A histidine, flanked in its loop by a glutamate and an arginine, marks one edge of a site on a bacterial NUDIX domain-containing protein. The site also takes in a second charged loop and strands bearing both hydrophobic and polar side chains. Its partner here is a helical minibinder of 83 residues. None of these binders has been made or assayed; all structures and binding effects are predictions.

Target: MSADSNGDLRFPVSVKGVLLENSRVVLLLNERDEWELPGGRLERGEDPIACLEREFAEELGIGVVAEGILDCWLYRVLPEKEVLIITYGVRRADQREFRASIEHRKFGIFAIPELDGIAMPEGYRRSIRKYAARRSAC

Starting binder: MSLDERLRRAIEEMKRGKGKPETVELAREVLRRVEESGEEPSFLMARFHYIAAKYLEEYGGEEDRELLERLMRVYEKYLDERL

Here is the predicted structure of the unmutated complex.
Amino acid sequence: MSADSNGDLRFPVSVKGVLLENSRVVLLLNERDEWELPGGRLERGEDPIACLEREFAEELGIGVVAEGILDCWLYRVLPEKEVLIITYGVRRADQREFRASIEHRKFGIFAIPELDGIAMPEGYRRSIRKYAARRSAC
Amino acid sequence: MSLDERLRRAIEEMKRGKGKPETVELAREVLRRVEESGEEPSFLMARFHYIAAKYLEEYGGEEDRELLERLMRVYEKYLDERL
Repeated sequence: MSADSNGDLRFPVSVKGVLLENSRVVLLLNERDEWELPGGRLERGEDPIACLEREFAEELGIGVVAEGILDCWLYRVLPEKEVLIITYGVRRADQREFRASIEHRKFGIFAIPELDGIAMPEGYRRSIRKYAARRSAC
Repeated sequence: MSLDERLRRAIEEMKRGKGKPETVELAREVLRRVEESGEEPSFLMARFHYIAAKYLEEYGGEEDRELLERLMRVYEKYLDERL
């Protein structure tokens, strides 16, 4: 993390989405062999929902609609690298098939009980369960 | 054998705790390419840099410290672009 000239702490921001369909969630395998929610870095001048839409199109080849914020936490990726994670619930905006970038990742589709058996930060597990509970409470 | 095939093979060997001489040789070659080209590493190259650095933390010695630091520096730049 870093501070600006006024001593304010500054963190990169990453926006992630939970796409839950038929009680299954789509995840991406990263370069550290960890599963993560689709999403990525918020860019200068970009609204978080626009970031989410851009990242799903880039990473999975689909359009999504945001359905609300699920959680926000500070993720320490490496001892000196922290990122603020904001997670949203999302639903499809189209019916295109998932298509992970060959260059970047493979994707997996997991039932919620399977999440305890895979390498994944707890904050993502928490976000997925929050969205599942929200969807069930109707 | 293509660079991608060599990287994947080295990663497999490192996950088994093996192949240190070949991994060190490949790491120096890959670092040279990144330093000379200035290009951002691919997903596979970034994965190699990270896994090789972690491998050297566990299986390397004092002689590998400089190499480990170079590998992690490249990975950290990749990470900064994506976090």

At the start, the binder's third helix lies against the target loops containing Glu31 and His104, while its fourth helix and tail run past target Val77, Leu78 and Arg41. Each round mutates the parent sequence, the best design so far, and is judged against it.

## Round 1: Phe43, Leu79, Glu81

Mutating binder phenylalanine 43 to serine, leucine 79 to valine and glutamate 81 to aspartate is predicted to impair binding severely. No reliable pose emerges. In the parent, Phe43 rests against target Asn30, Glu31, His104 and Arg105, Leu79 covers target Val77, Leu78 and Lys81, and Glu81 only grazes the target. Shrinking both hydrophobic anchors probably removes too much buried surface.

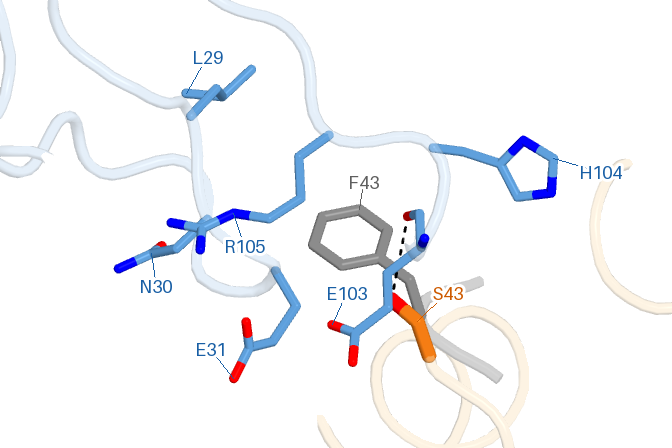
Phenylalanine 43 to serine near target Asn30, Glu31, His104 and Arg105, with the old side chain gray, the new one orange and target residues blue. Only one of the repeated predictions is pictured each time, with dashes for its possible hydrogen bonds; the discussion ignores those that don't recur across predictions.

## Round 2: Tyr50, Glu76

With tyrosine 50 to leucine and glutamate 76 to alanine, the binder ranks worse. Leu50 still meets target Arg32, but Ala76 hardly reaches target Lys81, which the glutamate lay against. Binder Arg47 gains a hydrogen bond to the target's Glu31 backbone, while binder Lys15 loses its salt bridge to target Asp33.

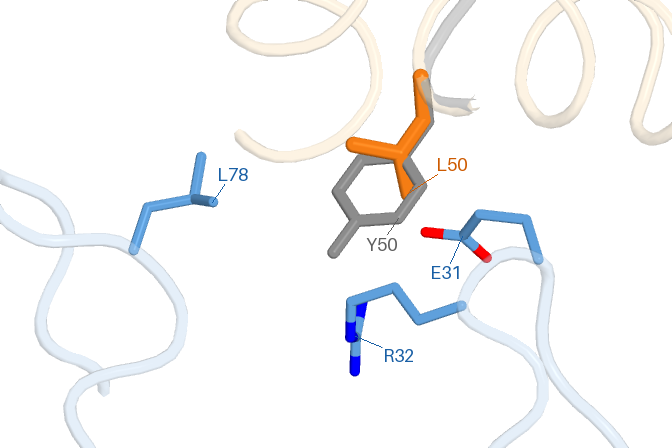
Tyrosine 50 to leucine beside target Glu31, Arg32 and Leu78.

## Round 3: Phe43, Tyr75

The binder carrying phenylalanine 43 to tyrosine and tyrosine 75 to phenylalanine is far inferior by the score. It has no dependable pose. Phe75 lacks the hydroxyl available to Tyr75, which hydrogen-bonds to target Glu31 and Arg32, and Tyr43 adds a hydroxyl where the plain ring fits between the target loops. Either change could be responsible.

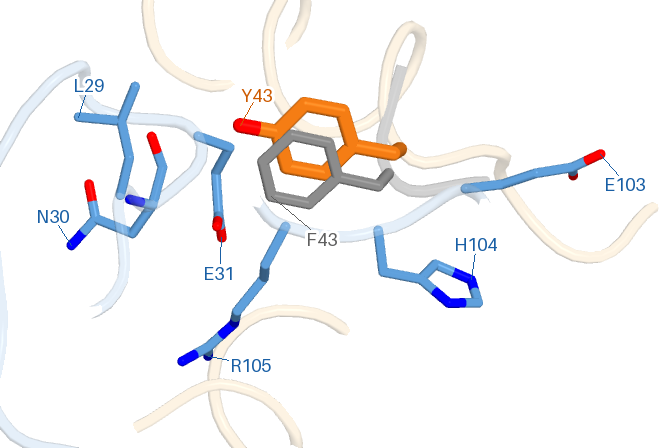
Phenylalanine 43 to tyrosine among target Asn30, Glu31, His104 and Arg105.

## Round 4: Tyr50, Glu76

Changing binder tyrosine 50 to aspartate and glutamate 76 to lysine is predicted to impair binding. Asp50 keeps contact with target Arg32 but forms no salt bridge. Lys76 leaves target Lys81 for Leu78 and pairs with target Glu80. Despite small gains elsewhere, the bridge from binder Lys15 to target Asp33 disappears again. Both losing variants at position 50 lack a ring, which may suit the flat end of arginine.

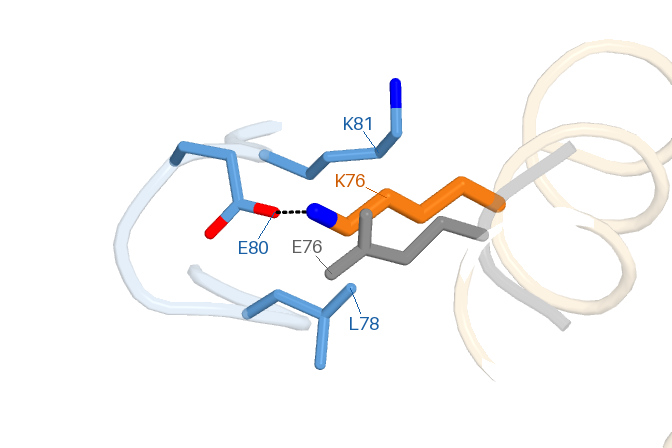
Glutamate 76 to lysine near target Leu78, Glu80 and Lys81.

## Round 5: Phe43, Leu79, Glu81

With phenylalanine 43 to isoleucine, leucine 79 to methionine and glutamate 81 to arginine, the binder is predicted to bind much worse. Ile43 touches target Glu31 and Glu103, giving up Asn30, His104 and Arg105. Met79 holds target Val77 and Leu78 but loses Lys81, and Arg81 remains peripheral. Hydrophobicity alone seems insufficient at position 43.

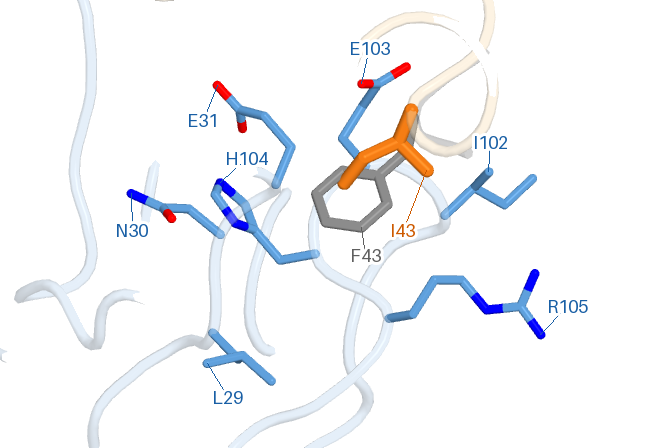
Phenylalanine 43 to isoleucine near target Glu31, Glu103, His104 and Arg105.

## Round 6: Lys15, Asp80, Leu83

Mutating binder lysine 15 to asparagine, aspartate 80 to tyrosine and leucine 83 to glutamine yields a design that ranks worse. It also docks differently. Asn15 meets target Ser101 in place of the bridge to Asp33, and Tyr80 loses the aspartate's links to target Arg41 and Lys81. Gln83 trades target Arg41 and Val83 for hydrogen bonds with Ser14, Lys16 and Tyr124. The shifted pose obscures each mutation's share.

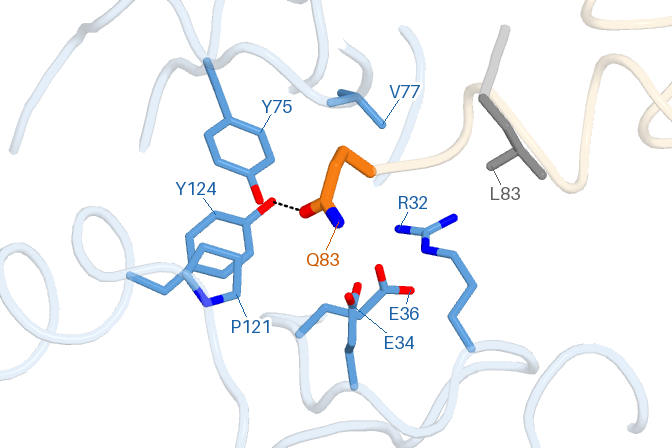
Leucine 83 to glutamine near target Tyr75, Val77 and Tyr124, with the old binder laid onto the new pose.

## Round 7: Arg8, Leu83

The binder with arginine 8 to glutamate and leucine 83 to isoleucine is predicted to bind better. In the first helix, Glu8 hydrogen-bonds to target His104, where the arginine had no lasting contact, and binder Leu44 also settles against that histidine. Terminal Ile83 keeps the backbone hydrogen bond to target Arg41 and the contact with Val83, exchanging Val77 for Pro12. Firmer contact around the histidine may explain the gain. Both mutations enter the parent sequence.

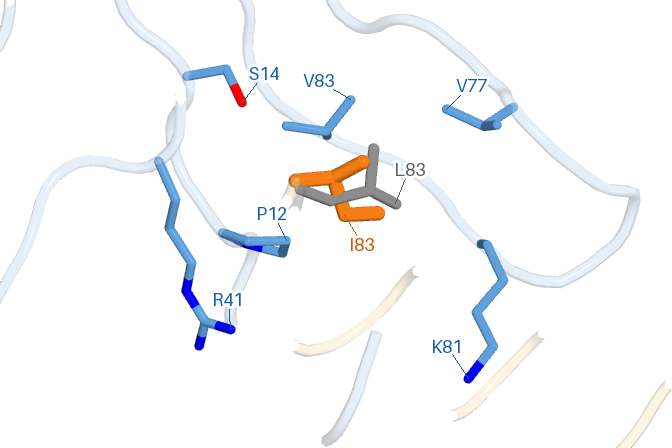
Leucine 83 to isoleucine among target Pro12, Arg41, Val77 and Val83.

## Round 8: Phe43, Arg47

Changing binder phenylalanine 43 to arginine and arginine 47 to asparagine is predicted to impair binding greatly. Arg43 retains target His104 and Arg105 but loses Asn30, Glu31 and Ile102, and its positive charge sits close to that of Arg105. Asn47 hydrogen-bonds to the target's Glu31 backbone but cannot replace the salt bridge to Asp33. Both packing and electrostatics appear to suffer.

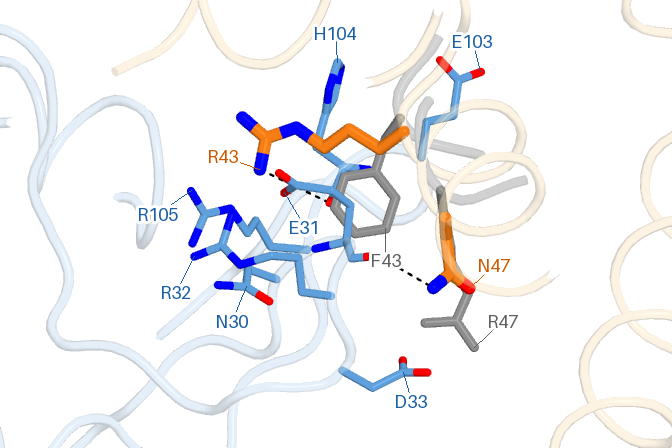
Phenylalanine 43 to arginine and arginine 47 to asparagine near target Glu31, Asp33, His104 and Arg105.

## Round 9: Glu8, Phe43

With glutamate 8 to methionine and phenylalanine 43 to leucine, the binder is inferior by the score. Met8 cannot keep the hydrogen bond to target His104, and binder Leu44 also leaves that residue. Leu43 still spans target Glu31 and His104 but misses Asn30, Ile102 and Arg105, suggesting that it only partly fills the ring's place.

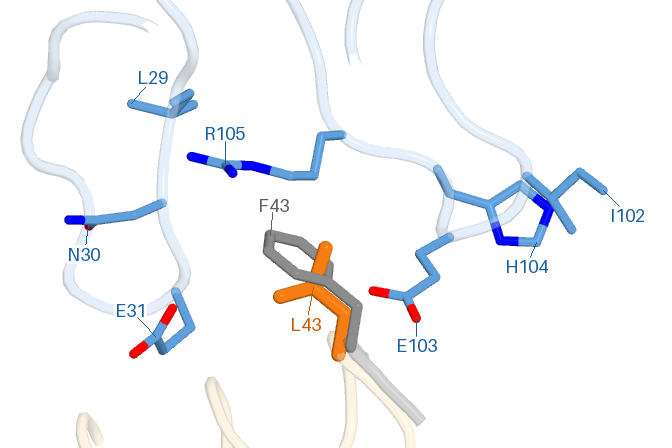
Phenylalanine 43 to leucine among target Asn30, Glu31, Ile102, His104 and Arg105.

## Round 10: His49, Ile51

Mutating binder histidine 49 to methionine and isoleucine 51 to phenylalanine is predicted to improve binding. Phe51 extends from the third helix to target Arg32 and Asp33, where isoleucine scarcely reached the loop. Neither residue at position 49 makes a steady target contact, so any effect there is probably indirect. Binder Tyr75 loses target Leu78, and Ile83 loses Pro12. The new ring may offset these losses, and both mutations are carried forward.

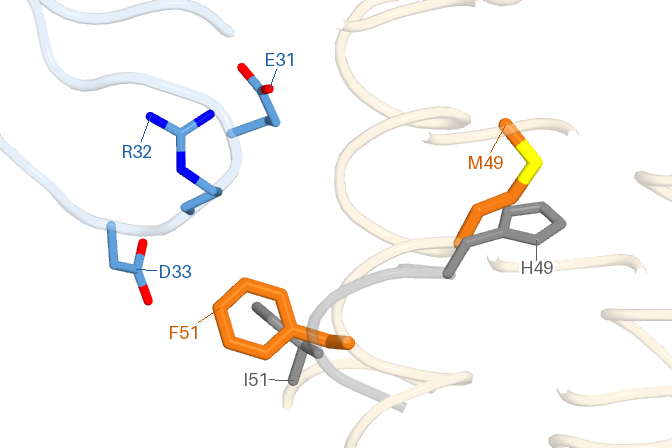
Isoleucine 51 to phenylalanine and histidine 49 to methionine, with target Glu31, Arg32 and Asp33.

## Round 11: Ala46, Glu76, Leu79

The binder bearing alanine 46 to lysine, glutamate 76 to methionine and leucine 79 to tryptophan ranks far worse. Lys46 gains no real hold on target Glu31, and Met76 keeps the glutamate's neighbors. Trp79 retains target Val77 but abandons Leu78 and Lys81 for Arg32, which binder Phe51 no longer contacts. The indole may be a poor shape for the leucine's place.

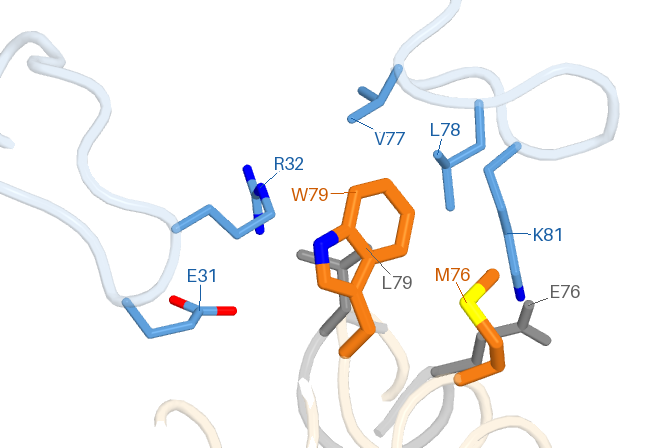
Leucine 79 to tryptophan and glutamate 76 to methionine near target Arg32, Val77, Leu78 and Lys81.

## Round 12: Glu8, Tyr75

With glutamate 8 to tyrosine and tyrosine 75 to histidine, the binder is predicted to bind far worse. No pose can be trusted. Glu8 only brushes target His104 in this parent, whereas Tyr75 lies against target Glu31 and Arg32 and hydrogen-bonds to both. The shorter histidine probably cannot reproduce that arrangement.

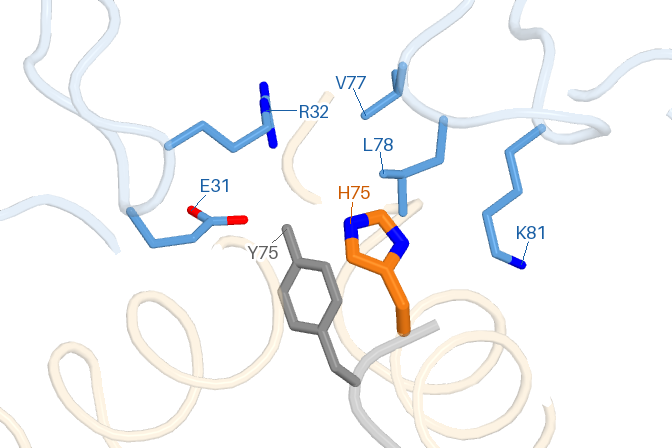
Tyrosine 75 to histidine beside target Glu31, Arg32 and Leu78.

## Round 13: Arg47, Tyr78, Arg82

Changing binder arginine 47 to lysine, tyrosine 78 to leucine and arginine 82 to glutamate gives a design that is inferior by the score. Lys47 preserves the bridge to target Asp33 but drops a hydrogen bond to the Glu31 backbone. Leu78 loses the tyrosine's faint contact with target Glu31, and Glu82 lies near target Glu43. That repulsion may outweigh new contacts along the fourth helix.

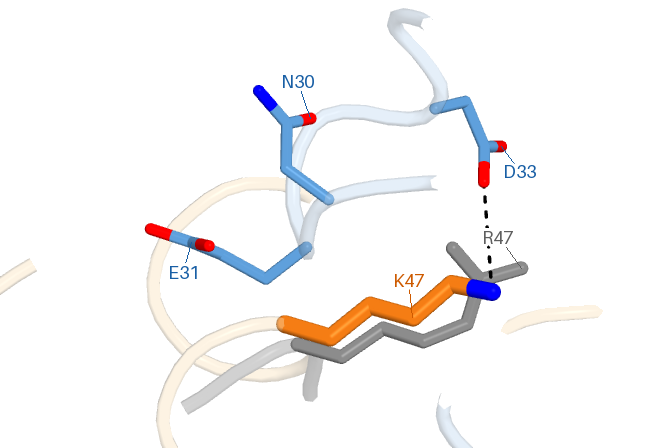
Arginine 47 to lysine beside target Asn30, Glu31 and Asp33.

## Round 14: Phe43, Glu76

The pair of binder mutations phenylalanine 43 to aspartate and glutamate 76 to aspartate is predicted to impair binding sharply. Asp43 gives up the ring's contacts, merely skimming target Ile102. Asp76 forms a salt bridge with target Lys81 but loses Leu78, and binder Arg47 comes near the like charge of target Arg105. The new ion pair apparently cannot repay the lost packing.

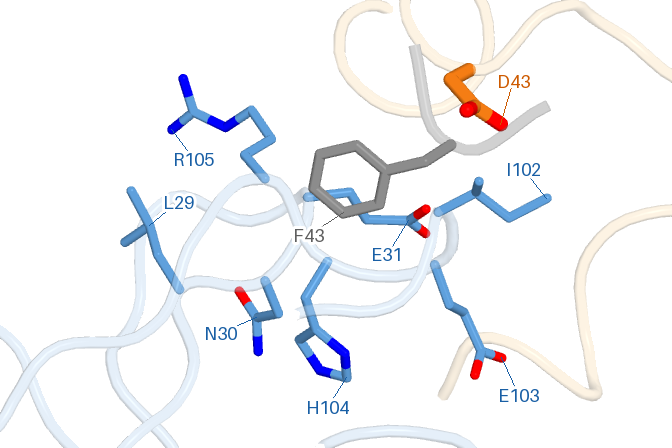
Phenylalanine 43 to aspartate near target Glu31, Ile102, His104 and Arg105.

## Round 15: Arg47, Phe51, Asp80

With arginine 47 to lysine, phenylalanine 51 to asparagine and aspartate 80 to phenylalanine, the binder is superior by the score. Phe80 surrenders the salt bridge to target Lys81 but lies across Val77, Lys81 and Val83, keeping the backbone hydrogen bond to Arg41. Lys47 still pairs with target Asp33, while Asn51 gives up the ring's contacts with Arg32 and Asp33. Covering the valines is the likeliest benefit, though no variant isolates it. All three mutations join the parent sequence.

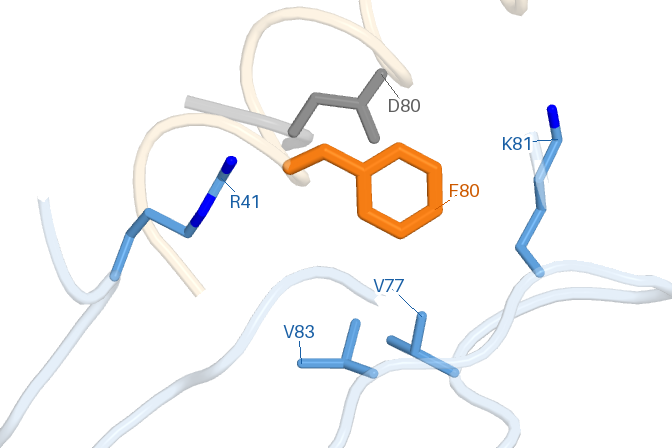
Aspartate 80 to phenylalanine against target Arg41, Val77, Lys81 and Val83.

## Round 16: Phe43, Phe80

Mutating binder phenylalanine 43 to serine and phenylalanine 80 to tyrosine produces a design that ranks much worse. Tyr80 keeps the phenylalanine's contacts and adds target Pro12. Ser43 replaces broad packing with a hydrogen bond to the target's Glu103 backbone, and the first helix loses its links to target His104 and Asp33. The contacts point to position 43 as the main cost.

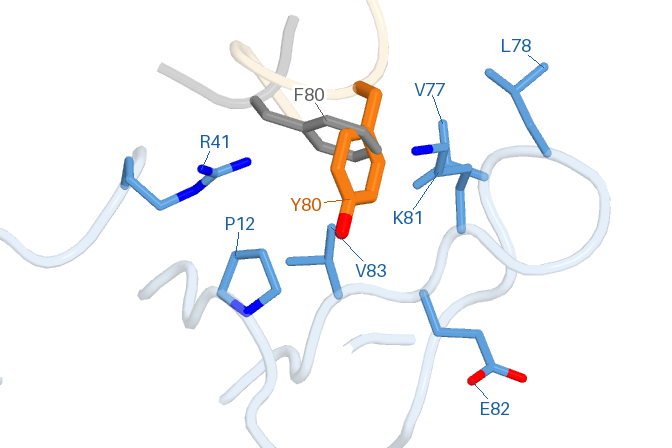
Phenylalanine 80 to tyrosine among target Pro12, Val77, Lys81 and Val83.

## Round 17: Ala46, Asn51

The binder with alanine 46 to arginine and asparagine 51 to valine is predicted to bind far worse. Arg46 gains a salt bridge to target Glu31, and Val51 makes no steady contact. However, binder Lys15 and Lys47 both lose target Asp33, and binder Asp4 loses its hydrogen bond to target His104. A long side chain at position 46 may disturb the surrounding fit.

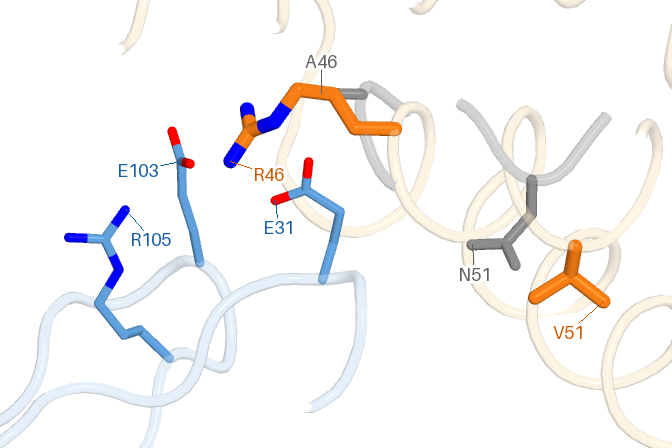
Alanine 46 to arginine and asparagine 51 to valine, with target Glu31, Glu103 and Arg105.

## Round 18: Asp4, Tyr75, Ile83

Changing binder aspartate 4 to asparagine, tyrosine 75 to lysine and isoleucine 83 to valine is predicted to impair binding heavily. Asn4 removes a like charge near target Glu103 but loses the hydrogen bond to His104. Lys75 forfeits the tyrosine's hold on target Glu31 and Arg32. At the tail, valine largely preserves the isoleucine's contacts, so the other two mutations are the likelier causes.

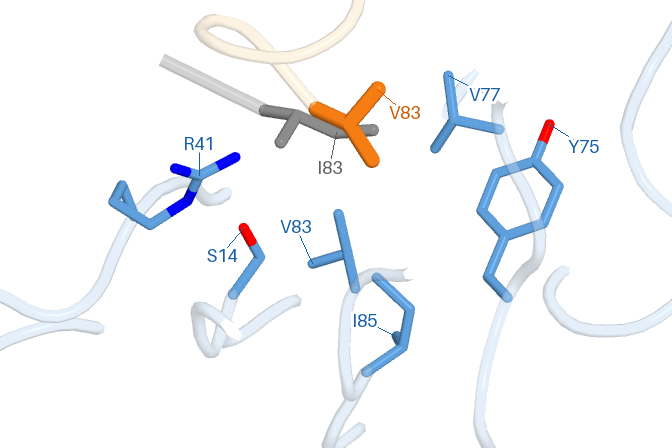
Isoleucine 83 to valine near target Ser14, Arg41, Tyr75, Val77 and Val83.

## What the target asks of a binder

The best design comes from round 15. It has a confidently modelled interface and is predicted to bind far better than the start, from which it differs by Glu8, Lys47, Met49, Asn51, Phe80 and Ile83.

Final binder: MSLDERLERAIEEMKRGKGKPETVELAREVLRRVEESGEEPSFLMAKFMYNAAKYLEEYGGEEDRELLERLMRVYEKYLFERI

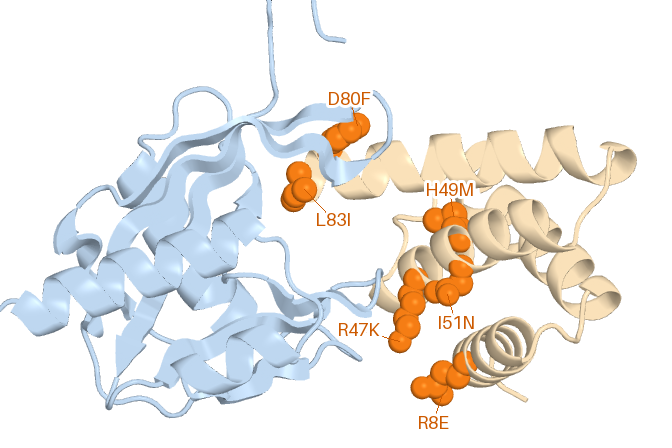
The final complex, with the target pale blue, the binder pale orange and side chains that differ from the start as orange spheres.

The predictions favor two aromatic anchors on the binder: phenylalanine at 43, between the target's Glu31 and His104 loops, and tyrosine at 75, hydrogen-bonded to target Glu31 and Arg32. Every design replacing either ranks worse, although always with other mutations present. Around these anchors, they favor positive residues at binder positions 15 and 47 for target Asp33, Tyr50 against target Arg32, and Asp4 and Leu44 beside target His104.

Along the strands, the favored binder offers Leu79, Phe80 and Ile83 to the hydrophobic patch of target Val77, Leu78 and Val83, with backbone hydrogen bonds to Arg41 and Ser14 and a salt bridge from binder Glu76 to target Lys81. The predictions disfavor long basic residues at binder position 46, a bulky ring at 79, and like charges placed near target Arg105 or Glu43. Above all, they disfavor a new polar contact bought at the expense of established packing.